User: The target is a GP-PDE domain-containing protein from unclassified Elusimicrobiota, possibly just one domain of it.

Target sequence: MKIIAHRGASGYAPENTLSAFELAMKMGSKAFEFDVHLTKDKQLVVHHDYDLKRTAGSPAKISGLDYAELKKINVGNKFGFPVERIPLLEEVVDLISPKAEWINFEIKNDGGAYPGIEEALLGFIRSRPALSAKSLFSSFDYTTLKKLRVLDKHIALGYLGHNLRAVFLLPAIMRARAVKAVNFHIALRLASRLNVALLRKAGFKVCVYTVNEKAAALQIQKMGVSGIFSNYPDILSKEKK

Starting minibinder sequence: GLFTEEEFEEALEGEDYDSEEVAFFRKLYQAVTDFAEENEDSEDDKDEVANWYGLLKFAIKKFS

Predicted complex (target, then binder):
């Protein structure tokens, strides 16, 4: 079972920053996940929310700023860290590449927020052929997954259901199957033994998010999942207190 | 009771699925049934199995 560093070591450092990814590598992470957006001037950047309210106290949206403006905004002050900037995708990838065995790019494109992001991201990965075999592209936006599959028949896709409820799990399986997703990423609240067994039987590698407690991680591990997303890369090696 | 193999096959025969789709629904039905047999002593597992049989019944008609 992979322990996937969710936005880096985001339990110990500001999420989706170079500091969080560097810390995850120092802790021995081999699997990484981060969220990808596109700036107004079409730069690929790493951040979770569409705006900067939660990470910086700013109402600004990533889609409304050029990267030169965006990089001046401090996203690190939550943890008492020095100034942290929103990184370019290339900065994150170049940092983790020596250690990374598996990378999940989560594409934030709800409502078509970033026209051209699919082509931009495919261009990025094709310029780095050594990355292709260890990269997976996931999204909550099904239109984005469909477009990626039309543009490239071979990339690894991960399915995420937006506001997924148990009654819609079978329709979600059918949608994931239709885009030939290799991974199904399911929320912890839905990761029952039966649901995980059915997802595995449907042919998916199953990953569970977000698993931040050791007891839950051990329980999920027994279900035969391929990975867990955790803010704590050391979740299975932590001492209980 | 819940959703017998005969009831499942009858539901599929009432719809216009190709052979690949039929095989996929059978795979899921068998997985739910196998889980039910392995976990027949758990009340929580029984409820979950019943919910999944209901989802399969609904999906077979909806996706035809």
């Amino acid at each position: 079972m992979k322990i996937i560093a969710h936005r880096g070591a985001s339990g110990y450092a500001p999420e989706n920053t170079l500091s969080a990814f560097e810390l995850a590598m120092k802790m021995g992470s081999k699997a990484f996940e981060f969220d990808v957006h596109l700036t107004k001037d079409k730069q690929l950047v790493v951040h979770h929310d569409y705006d900067l309210k939660r990470t910086a106290g700013s109402p600004a949206k990533i889609s409304g700023l050029d990267y030169a403006e965006l990089k001046k905004i401090n996203v690190g002050n939550k943890f008492g860290f020095p100034v942290e900037r929103i990184p370019l995708l290339e900065e994150v990838v170049d940092l983790i590449s020596p250690k990374a065995e598996w990378i999940n790019f989560e594409i934030k494109n709800d409502g078509g927020a970033y026209p051209g992001i699919e082509e931009a991201l495919l261009g990025f990965i094709r310029s780095r052929p050594a990355l292709s075999a260890k990269s997976l592209f996931s999204s909550f936006d099904y239109t984005t997954l469909k477009k990626l599959r039309v543009l490239d028949k071979h990339i690894a896709l991960g399915y995420l259901g937006h506001n997924l409820r148990a009654v819609f799990l079978l329709p979600a399986i059918m949608r994931a199957r239709a885009v030939k997703a290799v991974n199904f990423h399911i929320a912890l609240r839905l990761a029952s033994r039966l649901n995980v067994a059915l997802l595995r039987k449907a042919g998916f590698k199953v990953c569970v998010y977000t698993v931040n407690e050791k007891a839950a991680a051990l329980q999920i591990q027994k279900m035969g999942v391929s990975g867990i997303f955790s803010n704590y890369p050391d979740i299975l090696s932590k001492e209980k207190k | 009771g819940l959703f017998t193999e005969e009831e499942f096959e009858e539901a599929l025969e009432g719809e216009d699925y190709d052979s690949e789709e039929v095989a996929f629904f059978r795979k899921l039905y068998q997985a739910v049934t196998d889980f039910a047999e392995e976990n027949e002593d758990s009340e929580d597992d029984k409820d979950e199995v019943a919910n999944w049989y209901g989802l399969l019944k609904f999906a077979i008609k909806k996706f035809s």

Expert: All structures and changes in binding discussed here are computed, and none is confirmed by measurement.

User: The first design pairs F3W with E7D. Neither Phe3, in a binder loop, nor Glu7, in helix 1, has a steady hold on the target. Judge this variant: does predicted binding drop?

Expert: Yes, it drops, so the starting design remains the reference. Neither new residue engages the target. The binder's Phe25 and Leu55 gain contacts, but its Trp52 and Leu56 lose the target's Leu170, and Trp52 loses its hydrogen bond to the target's Asn195. The harm may be indirect, and neither edit can be singled out.

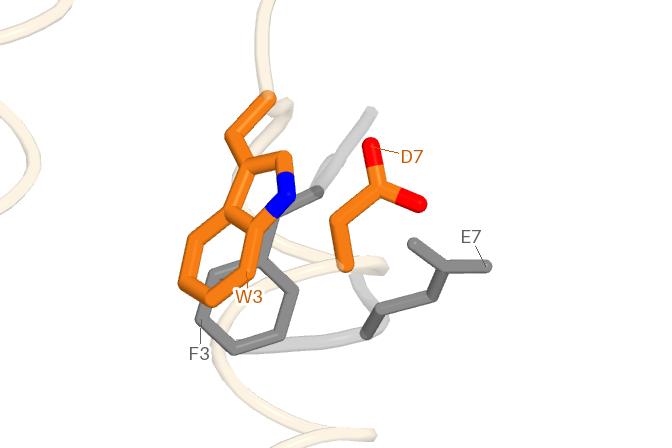
F3W and E7D, with no target residue near enough to draw; close-ups show old side chains in gray, new ones in orange and target residues in blue. Here and below, any dashes link polar atoms that lie close in one sampled model; the text counts only contacts that most of the models share.

User: Next, F3W comes with D41L, at another loop position without a lasting target contact. If these were the only differences from the reference, would predicted binding remain the same?

Expert: No, it would decrease. Trp3 and Leu41 both stay off the target, and the binder's Phe63 loses the target's Pro171. Sharing F3W with the previous design makes tryptophan a suspect, but the contacts explain little.

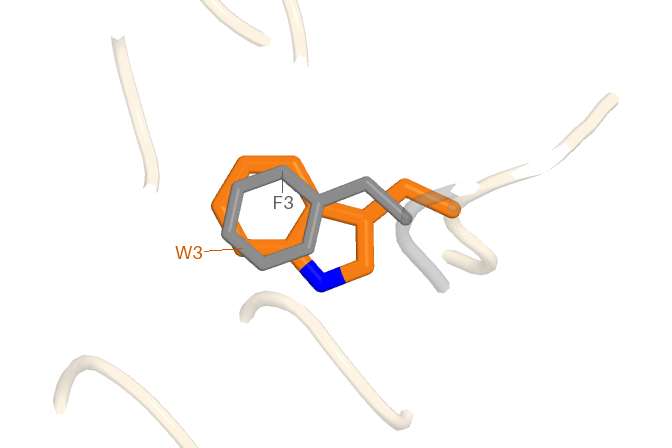
F3W, with no target residue close enough to show.

User: Phe35 in helix 2 rests against the target's Arg193 and Leu194, and Ala59 in helix 3 against its Leu170. Can you tell me whether F35R with A59P improves or worsens binding?

Expert: It worsens predicted binding greatly, and the variant cannot be placed on the target with confidence. Arginine would bring a positive charge beside Arg193, while proline tends to break helices. Either could be responsible.

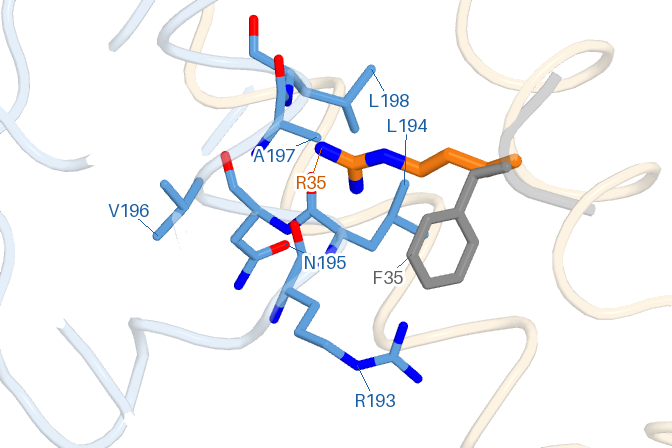
F35R laid onto the earlier design's pose, beside target residues Arg193 through Leu198.

User: Two loop residues change in E15M with D45E. Glu15 has no regular partner on the target, while Asp45 forms a salt bridge with its Arg193. What happens to binding?

Expert: It is predicted to go up, and this design becomes the reference. Met15 stays clear of the target, and Glu45 keeps the bridge. The binder's Leu28 and Ala31 now meet the target's Leu198, and Trp52 reaches its Ile173, though Glu48, Ala59 and Phe63 give up contacts. Glutamate's extra length may let the binder settle differently, but the credit belongs to the pair.

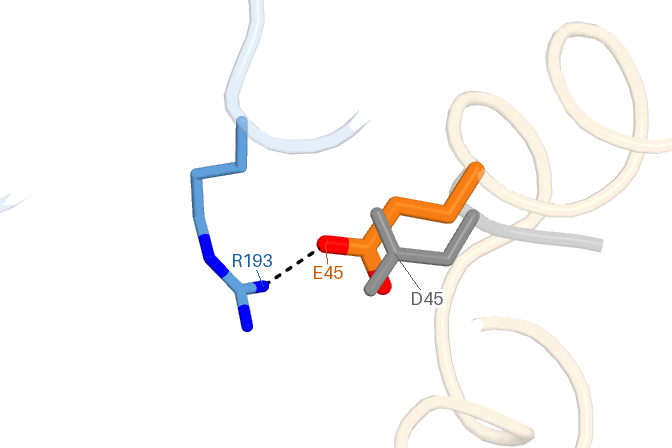
D45E and the target's Arg193.

User: Lys27 in helix 2 lies against the target's Lys201. Judge the K27E variant: does predicted binding drop?

Expert: Yes, it drops sharply. Glu27 has no dependable contact despite its opposite charge, and the binder's Leu28 and Ala31 come away from the target's Leu198. Lysine's long hydrocarbon stem may supply packing that the shorter glutamate cannot in this setting.

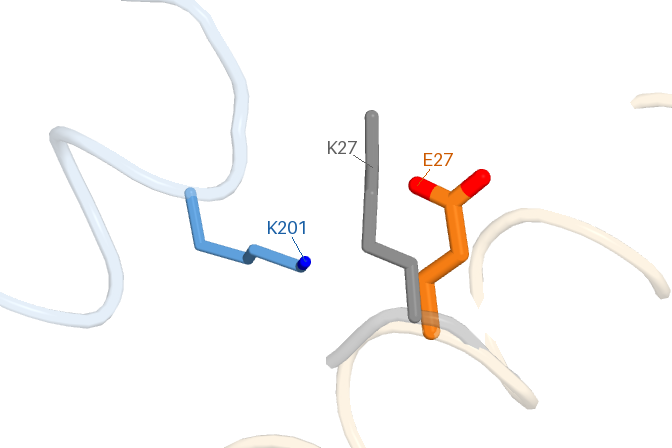
K27E next to the target's Lys201.

User: Tyr53 in helix 3 does not reliably touch the target. If Y53L were the only difference from the reference, would predicted binding remain the same?

Expert: No, it would decrease. Leu53 is also out of contact. The binder's Glu48 regains the target's Leu194, but Leu28 and Ala31 lose its Leu198. Tyrosine might support the binder's own fold, though the contacts leave the cause open.

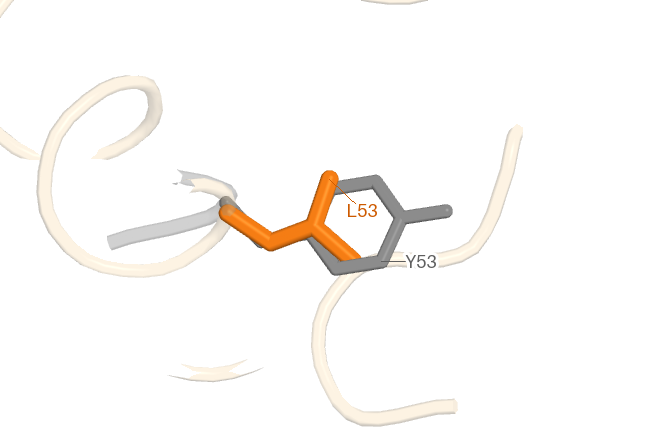
Y53L, with no target residue within drawing range.

User: Glu7 still has no stable partner on the target. Can you tell me whether E7D alone improves or worsens binding?

Expert: It improves predicted binding greatly, giving a new reference. Asp7 forms a salt bridge with the target's Arg165, as does the binder's Glu10, and Phe3 settles against the target's Ala166 and Val167. The shorter acid may position helix 1 better along this edge, outweighing the contacts that Leu28 and Ala31 lose around the target's Leu198. The first design also had E7D, but it lacked Phe3 and the later loop edits, so context seems to matter.

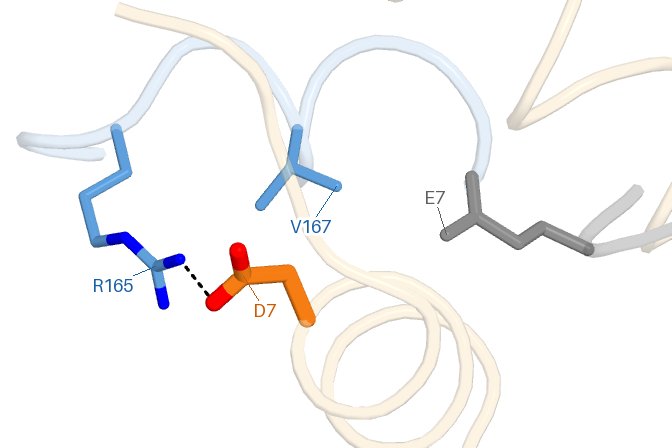
E7D near the target's Arg165 and Val167, with the old binder laid onto the new pose.

User: Now Y17F joins K27E. The binder's loop residue Tyr17 touches the target's Met174, and Lys27 still meets its Lys201. What happens to binding?

Expert: It likely stays put, and the reference is unchanged. Phe17 keeps Met174, suggesting the hydroxyl is dispensable there. Glu27 only grazes Lys201, and the binder's Met15 picks up the target's Pro171. Either Y17F offsets the cost seen earlier for K27E, or this reference depends less on Lys27.

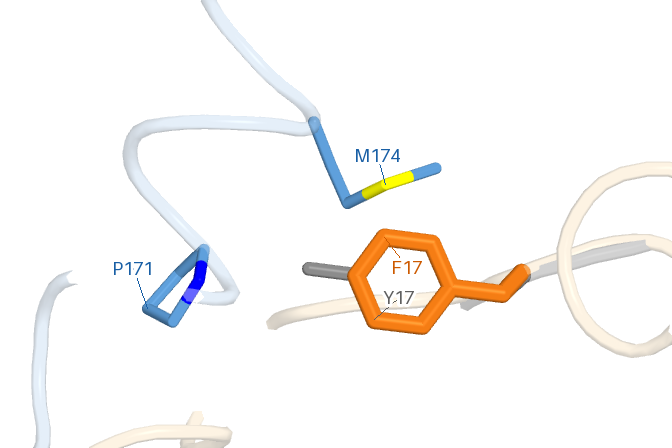
Y17F with the target's Pro171 and Met174.

User: Leu56 in helix 3 sits against the target's Leu170. Judge the L56Y variant: does predicted binding drop?

Expert: Yes, it drops steeply. Tyr56 still reaches Leu170, but the binder shifts. Its Lys27, Leu28 and Glu48 gain contacts, while Asp7 and Glu10 lose their bridges to the target's Arg165. The larger ring probably cannot fit without displacing helix 1 from the target.

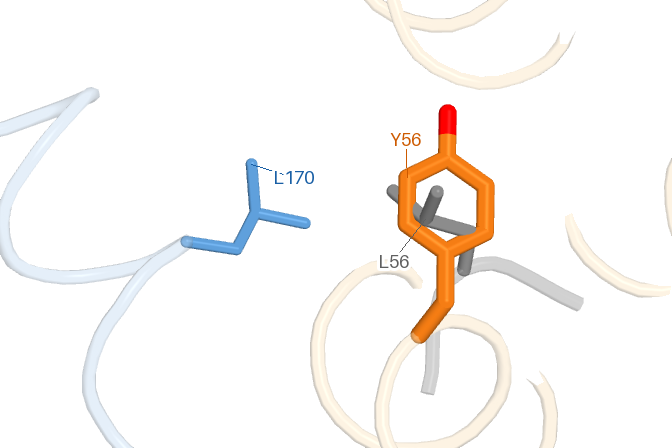
L56Y beside the target's Leu170.

User: Phe25 in helix 2 covers the target's Leu170 and Met174. If F25E were the only difference from the reference, would predicted binding remain the same?

Expert: No, it would decrease greatly. Glu25 makes only faint contact with either residue. The likely cost is losing a broad nonpolar surface and putting a charge against a greasy patch.

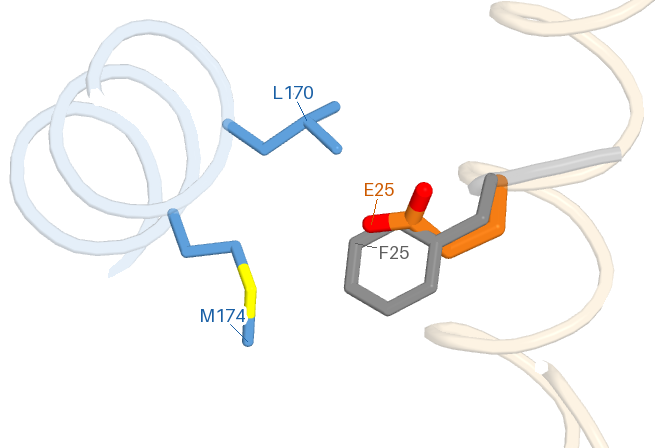
F25E facing the target's Leu170 and Met174.

User: Ala11 in helix 1 nestles against the target's Val167 and Phe168, while Val22 in helix 2 makes no sustained contact. Can you tell me whether A11L with V22L improves or worsens binding?

Expert: It worsens predicted binding by a wide margin. Neither leucine holds the target. The binder's Phe3 loses the target's Ala166 and Val167, and Asp7 loses its Arg165, although helix 3 gains contacts. Position 11 may only have room for a small side chain, but a contribution from V22L cannot be excluded.

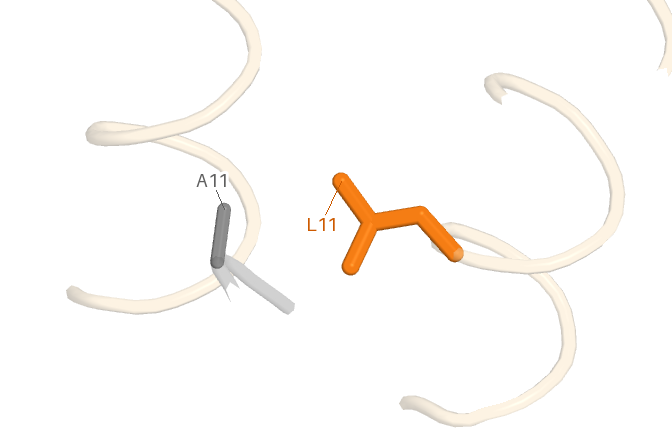
A11L with the old binder laid onto the new pose and no target residue near enough to draw.

User: Phe24 in helix 2 fits among the target's Ile173, Met174, Arg177 and Ala202. What happens to binding in the F24Y variant?

Expert: It likely goes down a long way, and no trustworthy placement of the binder emerges. Tyrosine adds only a hydroxyl, so a plausible inference is that this largely nonpolar pocket lacks either room or a hydrogen-bond partner for it.

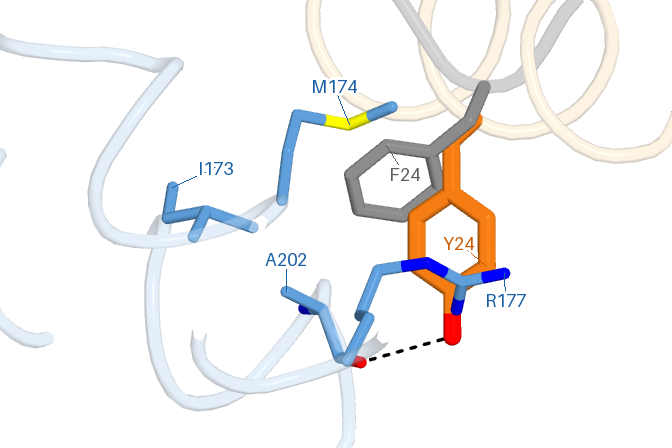
F24Y among the target's Ile173, Met174, Arg177 and Ala202.

User: Leu55 in helix 3 contacts the target's Val167 and Leu170. Judge the L55M variant: does predicted binding drop?

Expert: Yes, it drops heavily. Met55 keeps the same partners, but contacts around helix 1 rearrange. The binder's Asp7 and Phe8 find new ones, while Phe3 loses the target's Ala166 and Val167, and Glu10 loses its Arg165. Leucine's branched shape may brace this region better than flexible methionine does.

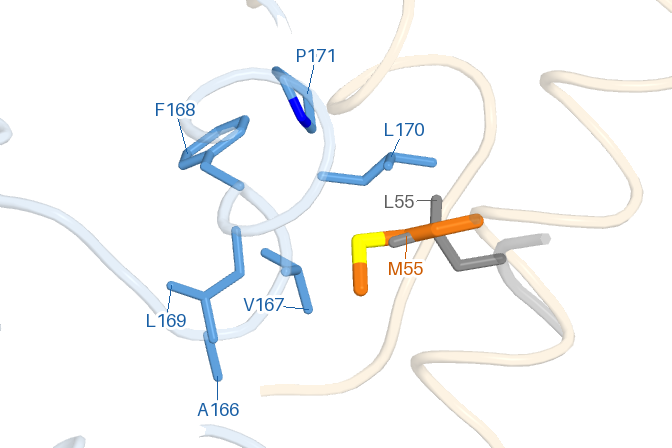
L55M alongside target residues Ala166 through Pro171.

User: The binder's loop residue Glu45 has a salt bridge to the target's Arg193. If E45L were the only difference from the reference, would predicted binding remain the same?

Expert: Yes, it would remain about the same, so Glu45 stays. Leu45 merely brushes Arg193, but the binder's Asp44 takes over the bridge, and Phe35 adds the target's Ala197. The neighbouring acid appears to compensate.

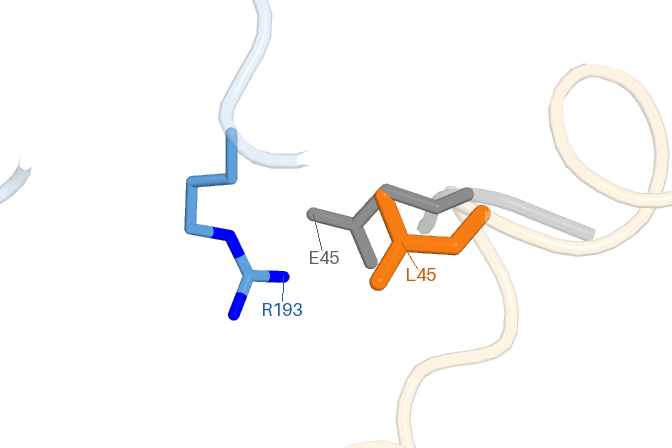
E45L and the target's Arg193.

User: Phe25 lies over the target's Leu170 and Met174, and Phe35 against its Arg193 and Leu194. Can you tell me whether F25L with F35Y improves or worsens binding?

Expert: Neither; the prediction looks neutral, and the reference stands. Leu25 keeps the same partners, while Tyr35 keeps its own and adds the target's Ala197. Unlike glutamate, leucine preserves a nonpolar surface at position 25, which may be enough, although the edits could be offsetting each other.

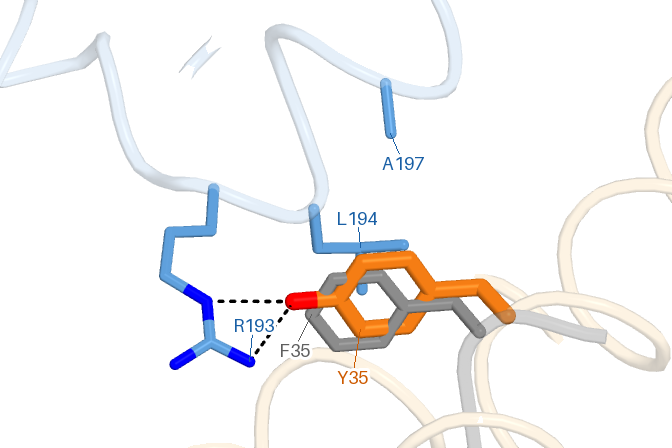
F35Y with the target's Arg193, Leu194 and Ala197.

User: What happens to binding with F35Y alone, replacing the ring that meets the target's Arg193 and Leu194?

Expert: It likely stays put, so Phe35 is retained. Tyr35 again keeps those partners and reaches the target's Ala197, with no evident benefit. This site seems to have space for a hydroxyl, unlike the pocket around Phe24. The result also suggests that F25L was roughly neutral in the previous design.

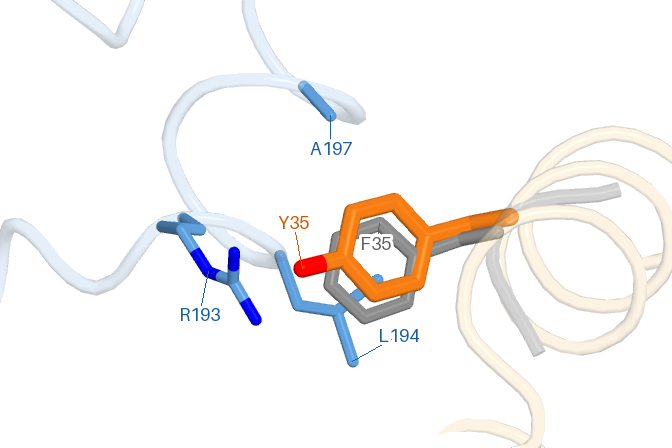
F35Y as a single edit, beside the target's Arg193, Leu194 and Ala197.

User: Which design is best overall?

Expert: It is the one carrying E7D, E15M and D45E, which has a confidently modelled interface and is predicted to bind far better than the start.

Its sequence is: GLFTEEDFEEALEGMDYDSEEVAFFRKLYQAVTDFAEENEDSEDEKDEVANWYGLLKFAIKKFS

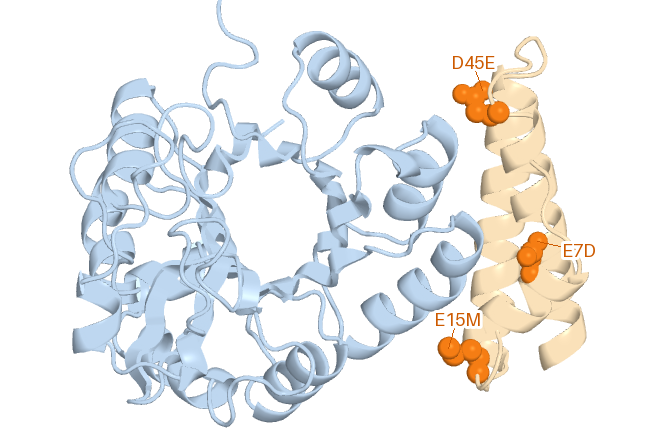
The whole final complex, with the target in pale blue, the binder in pale orange and side chains that differ from the start as orange spheres.

User: What does this target want from a binder?

Expert: The predictions favor close nonpolar packing over the target's helical surface, from Val167 to Met174 and from Leu194 to Ala202. On the binder, that means phenylalanine at 24, phenylalanine or leucine at 25, phenylalanine or tyrosine at 35, and leucine at 55 and 56. Trp52, never edited, spans both target stretches and hydrogen-bonds to Asn195.

At the edges, the predictions favor acids facing the target's arginines. The binder's Asp7 and Glu10 pair with Arg165, apparently helped by Phe3 and a small Ala11, while an acid at 44 or 45 serves Arg193. Lys27 and Tyr53 are the safer choices at their positions.

They disfavor a hydroxyl at 24, a negative charge at 25, methionine at 55 and a bulky ring at 56. Tryptophan at 3, leucine at 11, arginine at 35 and proline at 59 are also suspect, though each appears only alongside another edit.